# Antibody changes against a DNA primase/polymerase domain

The target was an Actinomycetes DNA primase/polymerase bifunctional N-terminal domain-containing protein.

Target sequence, possibly a single domain: MLKSLPRWVRAVGKRPIMCDGSPASSTDPDTWASYPEVMRSKAGDGYGIMLGDGLACWDFDHVDLTSPPAKALELLPDAIYAEVSSSGHGLHVFVESSESSFRRAGVEFYSRSRFIRMTGRRWPK

Starting Fv, with heavy (HC) and light (LC) chains each numbered sequentially: VH: QVQLVQSGAEVKKPGSSVKVSCKASGGTFSKYAIHWVRQAPGQGLEWIGRIYPESGYTNYNQKFKGRATITADKSTSTAYMELSSLRSEDTAVYYCARGGPGSQSLLAYWGQGTLVTVSS VL: QIQLTQSPSSLSASVGDRVTITCSASSSSNDFYWYQQKPGKAPKAWIYYVSKLESGVPSRFSGSGSGTDYTLTISSLQPEDFATYYCQQSRLYTSTFGGGTKVEIK

This is the structural model for those sequences.
């Protein structure tokens, strides 16, 4: 499902860029690309996805993967996809939601107008 | 300015198929969803489905699954909706619409509509 | 699929009246949109994300709601506002429309 969406971008760190290296915008789909195009590109140092249209993400920081957050485990049965963040100490759990974004210590939730850097490190394995 | 220009009106017999085209200009065709909506005479709007032209990914109203086929041709910036096994109840104006930059589910730009009449 | 019940199906009002149209979903939805359609014309996007006005929509229009219940309000009806209004929701990459509300001159 995610790979079929035209919401993919390259990245330098946590800054989204287009496959030609120019800046990408989390609010302008003209700057986004397909998954195959992003995977073929060598621009920047990584890639990610733009949230919106029901694609949301729970972002857990400071995670012990041997004892994951109870909320992350609760979300898994209905999650679209989940992976380990680039630091190795966080989780991105993608869900369908349009609820308002929020931030708390160690847990953030975003539902639109936001770039999420991705790793492809599926969680759980 | 985004424009959507649809193919002309059609008269069809029950049991046949119709294929309506929608040519987009003034924007990036492949980056935005194309939706199809119909409106029977004197009635409300009915969502048929949508396509993301970049990937060919489609979603359909369950009512039309099995009868409706939505496709896109990126080289001509044209989307198509084909409805098979036509019945008189399929008489309607068929619209294409393009998603907006703020939401692909918002039908931000509309074609002029294509009247399809199904009569024996 | 989520069903939308739009109410009323029609109403008559005078210029200057406050008009409220409701749209109820069969289950909770987060993405609500409104459209205006005049006879013989394609619909126009009017309100997105529940309450955000499309470009060119007069400030007398407003949208609100959450969960299953949503409204479109016209604070002071003008002659150009006589039209049919449709609500729309989107969930699981599918959409449904309400049945429409025809706003007519009294």
């Amino acid at each position: 499902m995610l790979k079929s969406l035209p919401r993919w971008v390259r990245a330098v760190g946590k800054r989204p860029i287009m496959c030609d290296g120019s800046p990408a915008s989390s609010t302008d789909p003209d700057t986004w690309a397909s998954y195959p195009e992003v995977m073929r590109s060598k621009a920047g140092d990584g890639y990610g996805i733009m949230l919106g249209d029901g694609l949301a993400c729970w972002d857990f920081d400071h995670v012990d993967l041997t004892s994951p957050p109870a909320k992350a485990l609760e979300l898994l049965p209905d999650a679209i996809y989940a992976e380990v963040s680039s630091s190795g100490h966080g989780l991105h759990v993608f869900v369908e939601s349009s609820e308002s974004s929020f931030r708390r210590a160690g847990v953030e939730f975003y539902s639109r107008s936001r770039f999420i850097r991705m790793t492809g490190r599926r969680w759980p394995k | 300015q985004v424009q959507l220009v649809q193919s002309g009106a059609e008269v069809k017999k029950p049991g046949s198929s119709v294929k309506v085209s929608c040519k987009a200009s003034g924007g990036t065709f492949s980056k935005y969803a194309i939706h199809w909506v119909r409106q029977a005479p004197g009635q409300g709007l009915e969502w048929i489905g949508r396509i993301y032209p970049e990937s060919g990914y489609t979603n359909y109203n369950q009512k039309f699954k099995g009868r409706a086929t939505i496709t896109a041709d990126k080289s001509t910036s044209t989307a198509y909706m084909e409805l098979s096994s036509l019945r008189s109840e399929d008489t309607a104006v068929y619209y294409c619409a393009r998603g907006g930059p703020g939401s692909q589910s918002l039908l931000a730009y509309w074609g002029q509509g294509t009247l399809v009449t199904v009569s024996s | 699929q989520i069903q939308l019940t739009q109410s009323p199906s029609s109403l008559s009002a005078s210029v200057g009246d406050r008009v409220t149209i409701t749209c109820s979903a069969s289950s909770s939805s987060n993405d609500f949109y409104w459209y205006q359609q005049k006879p013989g014309k394609a619909p126009k996007a009017w309100i997105y994300y529940v309450s955000k006005l499309e470009s060119g929509v007069p400030s007398r229009f407003s949208g609100s709601g959450s969960g299953t219940d949503y409204t479109l309000t016209i604070s002071s009806l003008q002659p150009e506002d006589f039209a049919t209004y449709y609500c729309q929701q989107s969930r699981l990459y599918t959409s449904t429309f309400g049945g429409g509300t025809k706003v007519e001159i009294k």

All structures and binding outcomes here were computed, and none was checked by experiment.

## LC N30Y

LC N30, in CDR-L1, rested against target S98. With tyrosine there, the predicted interface became stronger, and this mutant replaced the starting design as the incumbent.

The tyrosine only grazed target S98, but LC R91 now packed against target E96 and LC L92 against target L5, while some HC packing disappeared. The benefit may have come from this wider resettling.

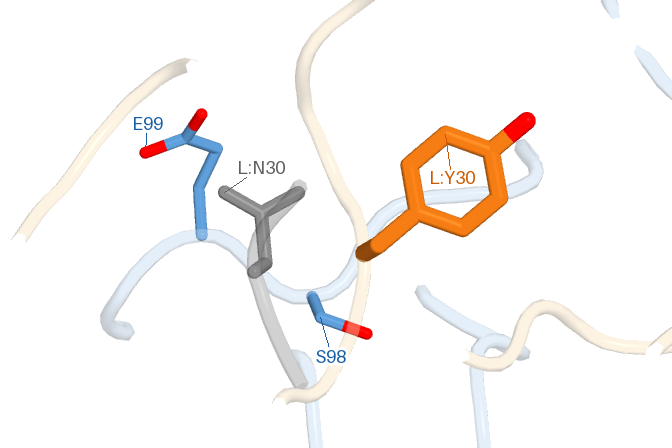
LC N30Y beside target S98 and E99, with the old side chain gray, the new one orange and target residues blue. Throughout, dashed lines are the polar contacts of just the one model drawn; the text counts only contacts that most of the models share.

## HC S103H + LC L92H

HC S103 hydrogen-bonded to target D53. LC L92 lay against target L5, G54, L55 and E96, and its backbone bonded to that glutamate. Set against the incumbent, the double histidine mutant was far inferior in predicted binding.

It could not be placed reliably on the target. Bulky, polar rings may have fitted poorly, but neither change could be blamed individually.

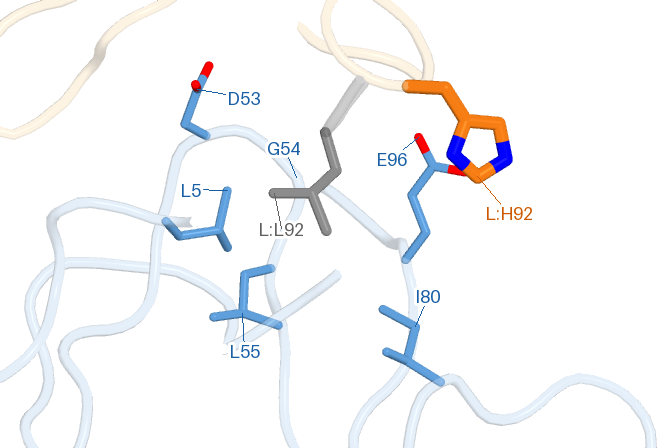
LC L92H with target L5, D53, G54, L55, I80 and E96.

## HC P101K

HC P101, in CDR-H3, only brushed target T27 and P29. The lysine mutant was predicted to bind more tightly and became the incumbent.

The lysine packed against target D28 and formed a salt bridge with it. Pairing with this acidic loop residue may have helped, as may freeing the backbone from proline's constraint.

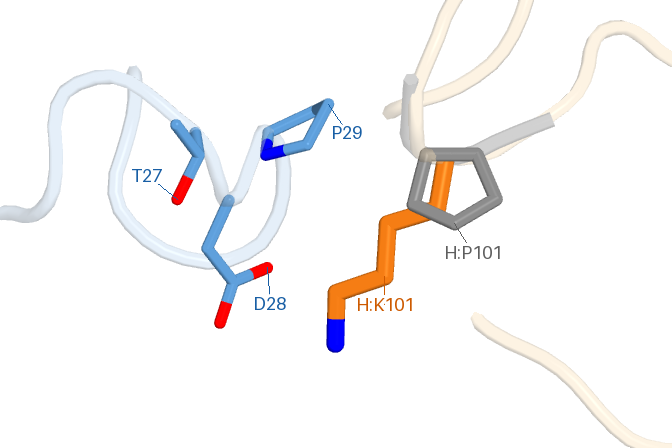
HC P101K with target T27, D28 and P29.

## HC T28R + LC L92N

HC T28 hydrogen-bonded to target D30. LC L92 sat against target L5, G54, L55 and E96, with backbone bonds to target D53 and E96. With arginine and asparagine in their respective places, predicted affinity fell, and the incumbent stayed.

The arginine contacted target D30 and bonded to its backbone. The asparagine kept only the backbone bond to target E96, and LC R91 lost its salt bridge to that residue. Lost leucine packing was a plausible cause, though the paired changes left this unproven.

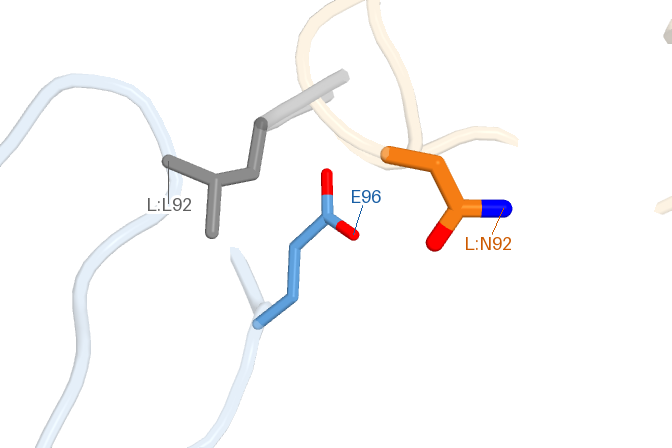
LC L92N near target E96, with the old binder superimposed on the new pose.

## LC Y93F

LC Y93 packed against target E96 and bonded to it through the backbone. Changing it to phenylalanine made little difference to predicted binding, so tyrosine stayed.

Phenylalanine preserved both interactions and also touched target M1, suggesting that the hydroxyl was dispensable.

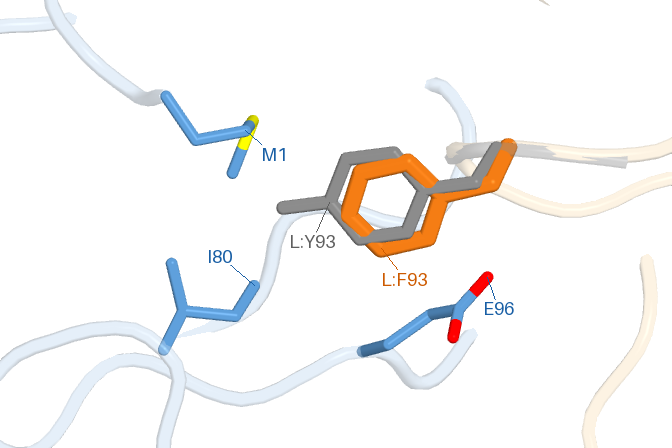
LC Y93F with target M1, I80 and E96.

## HC S105L + LC S28G

HC S105 had marginal contact with target D53, as did LC S28 with target E99. When leucine and glycine were modeled there, the complex was about as stable, and neither was kept.

The leucine packed against target D53, while the glycine made no lasting contact. LC Y49 gained a hydrogen bond to target D53, and LC L92 lost target L55. Gains and losses may have balanced.

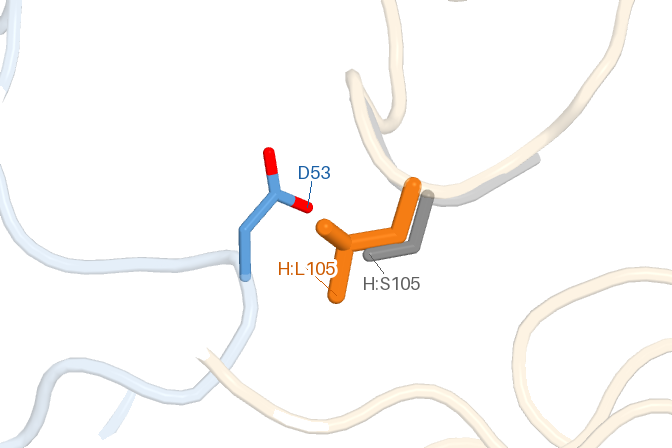
HC S105L beside target D53.

## HC T28S

HC T28, in CDR-H1, hydrogen-bonded to target D30. With serine, the predicted interface became neither clearly stronger nor weaker, and the incumbent stood.

Serine scarcely reached that aspartate, but HC Y52, HC S55 and LC S28 gained contacts with target L5, S4 and E99, respectively. The original bond apparently mattered little or was compensated for.

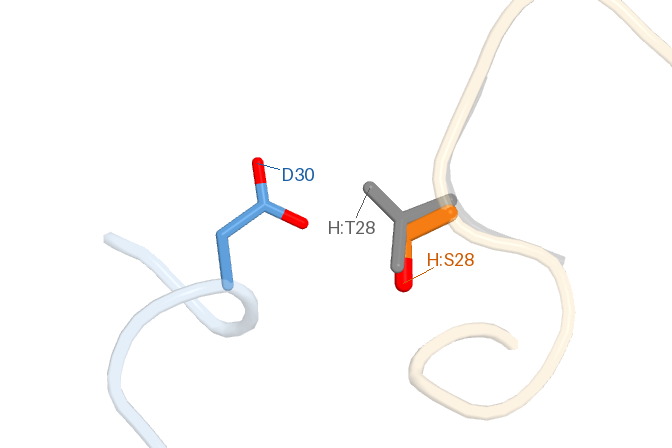
HC T28S beside target D30.

## HC E54S

HC E54 lay against target P6 and S34, near the like charge of target E37. Compared with the incumbent, the serine mutant was indistinguishable in predicted binding and was not adopted.

Serine removed the charge but only skimmed target P6 and S34. Any relief from repulsion may have been offset by lost packing.

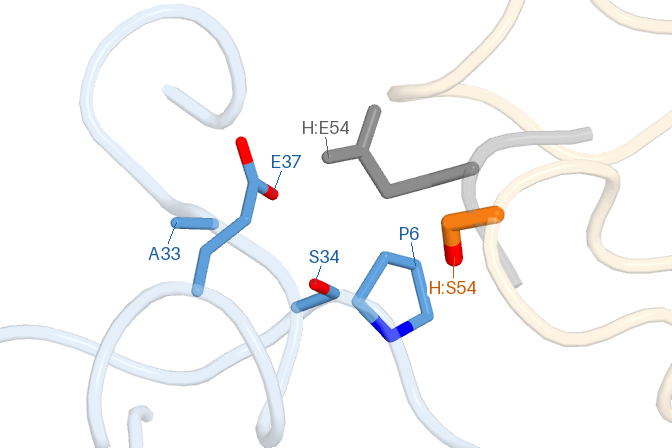
HC E54S with target P6, A33, S34 and E37.

## HC Y52M

HC Y52, in CDR-H2, packed against target P6. The methionine mutant was predicted to be a far looser binder than the incumbent and was discarded.

Methionine still touched the proline, but HC Y57 lost its packing with target L5, and LC L92 with target G54. Aromatic rings stack well on proline, and a flexible side chain may have supported the surrounding interface less well.

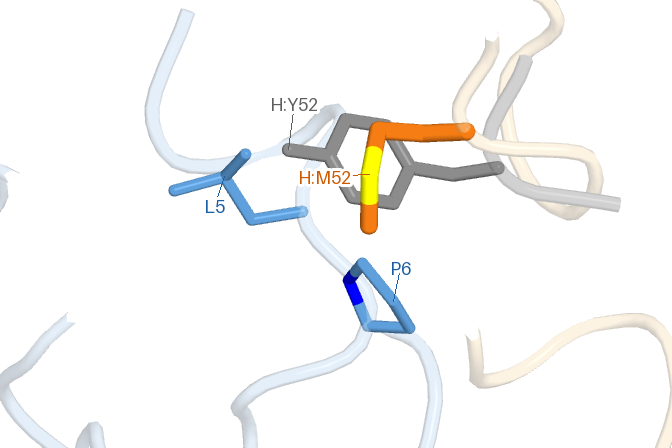
HC Y52M with target L5 and P6.

## HC K31W

HC K31 hydrogen-bonded to the backbone of target W32. With tryptophan in its place, predicted affinity fell sharply, so lysine stayed.

No dependable bound arrangement emerged. Possibly the broad, rigid indole could not fit where a slender lysine had reached the target backbone.

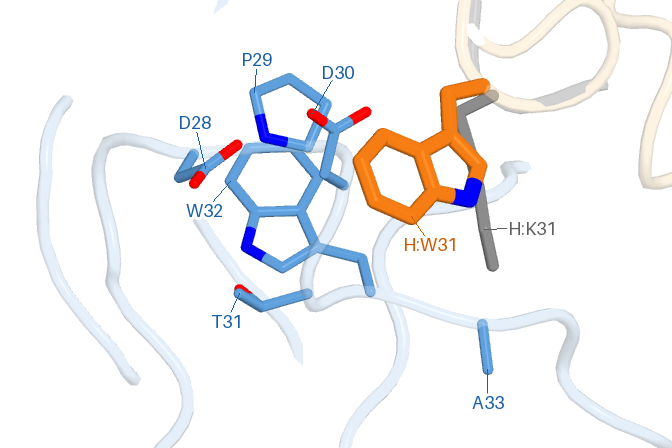
HC K31W superimposed on the earlier design's pose, with target D28 through A33.

## LC S29I

LC S29 shared a backbone hydrogen bond with target S98, and both bonded to and packed against target E99. The change to isoleucine brought a decline in predicted binding and was dropped.

Isoleucine held no persistent contact, and LC L92 and LC Y93 also lost packing. A branched, nonpolar side chain probably suited this polar target loop less than a small hydroxyl-bearing one.

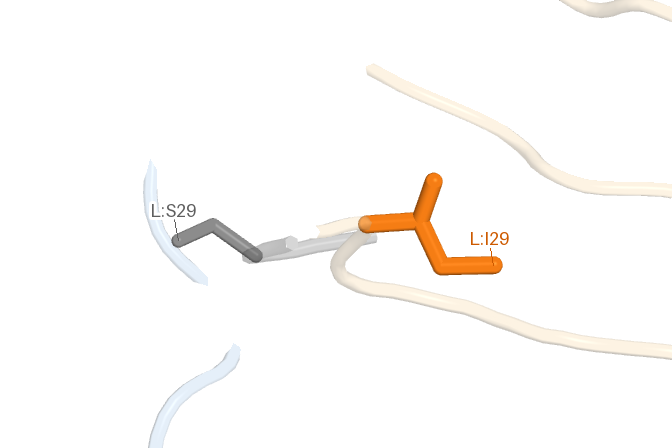
LC S29I, with the old binder superimposed on the new pose.

## LC Y30N + LC R91S

LC Y30 only grazed target S98, while LC R91 packed against target E96 and formed a salt bridge with it. When the original asparagine was restored at LC 30 and serine placed at LC 91, the modeled complex was stabilized. This mutant became the incumbent.

The asparagine packed against target S98 and made hydrogen bonds involving both residues' backbones, while the serine bonded to target E96. LC S29 gained a bond to target S98, and HC S55 and HC Y57 gained packing with target S4 and M1. LC D31 lost its bond to target S98 and its salt bridge to target R112, and LC L92 lost target L55.

The smaller side chains may have let the polar loops fit more closely. Neither change was isolated here, and since tyrosine had helped earlier, the preference at LC 30 may depend on its neighbors.

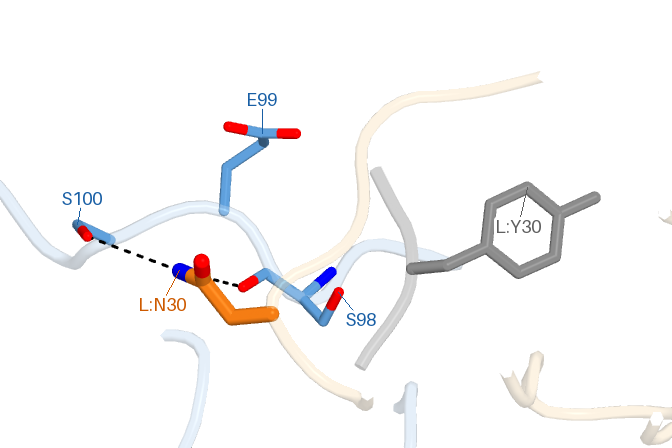
LC Y30N with target S98, E99 and S100, the old binder superimposed on the new pose.

## HC Y57I

HC Y57 spanned target M1, S4 and L5. With isoleucine, the predicted interface became much weaker, and the incumbent remained.

Isoleucine reached only target S4. HC E54 gained a bond to the backbone of target S34, but HC S55, LC S91 and LC L92 all lost contacts. Covering the target's N-terminus probably called for the broader ring.

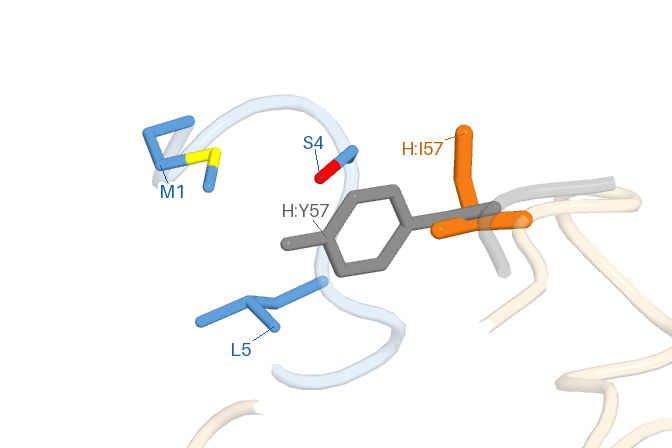
HC Y57I with target M1, S4 and L5.

## HC K101S

HC K101 packed against target D28 and paired with its charge. Set against the incumbent, the serine mutant showed similar predicted binding, so lysine was retained.

Serine merely brushed target T27 and P29, and LC S91 and LC L92 lost their bonds to target E96. The salt bridge thus looked dispensable, and the earlier gain here may have owed more to removing proline.

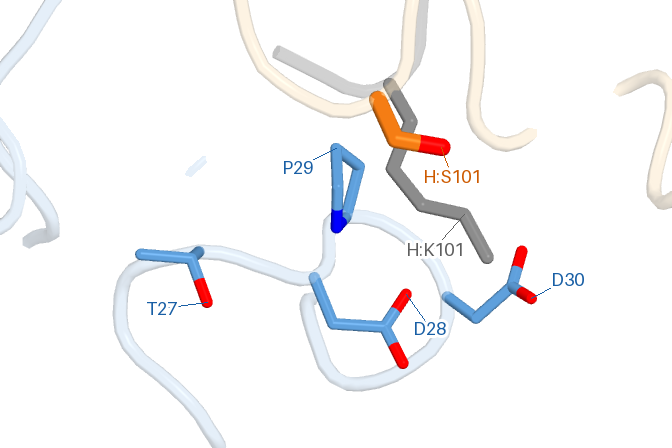
HC K101S with target T27, D28, P29 and D30.

## HC A108G + LC S51N

Neither HC A108 nor LC S51 consistently touched the target. The mutant carrying glycine and asparagine was predicted to bind about as tightly as the incumbent and was not kept.

The new residues made no lasting contact either, which probably explained the tolerance. HC K101 gained packing with target P29, while LC S91 lost its bond to target E96.

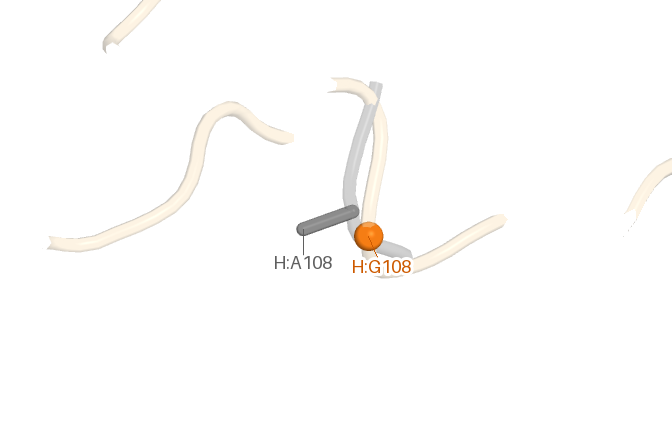
Close-up of HC A108G.

## The final design

The best design came from the LC Y30N + LC R91S step. With LC 30 restored, it differed from the start only by HC P101K + LC R91S, yet its predicted binding was far better.

Final sequences: VH: QVQLVQSGAEVKKPGSSVKVSCKASGGTFSKYAIHWVRQAPGQGLEWIGRIYPESGYTNYNQKFKGRATITADKSTSTAYMELSSLRSEDTAVYYCARGGKGSQSLLAYWGQGTLVTVSS VL: QIQLTQSPSSLSASVGDRVTITCSASSSSNDFYWYQQKPGKAPKAWIYYVSKLESGVPSRFSGSGSGTDYTLTISSLQPEDFATYYCQQSSLYTSTFGGGTKVEIK

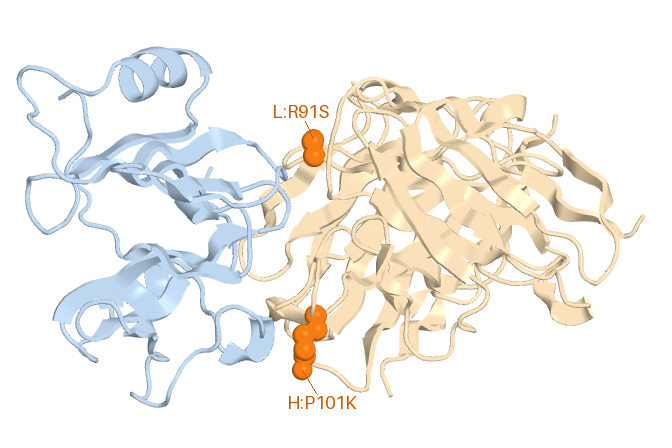
The final complex, with the target pale blue, the binder pale orange and side chains that differ from the start as orange spheres.

## What this target wants from a binder

The predictions favored aromatic rings at HC 52 and HC 57 against target M1, S4, L5 and P6, and a slender lysine at HC 31 reaching the backbone of target W32. Along target E96, S98 and E99, they favored small polar residues: LC S29, with LC N30 and LC S91 as a pair. At HC 101, lysine surpassed proline, and serine later matched lysine. Keeping leucine at LC 92 and serine at HC 103, facing target D53, also looked preferable, though only double mutants tested them.

The predictions disfavored replacing either CDR-H2 tyrosine with the nonaromatic residues tried, or putting a bulky hydrophobic residue at HC 31 or LC 29. Overall, they appeared to reward packing and side-chain fit more than any individual charge pair.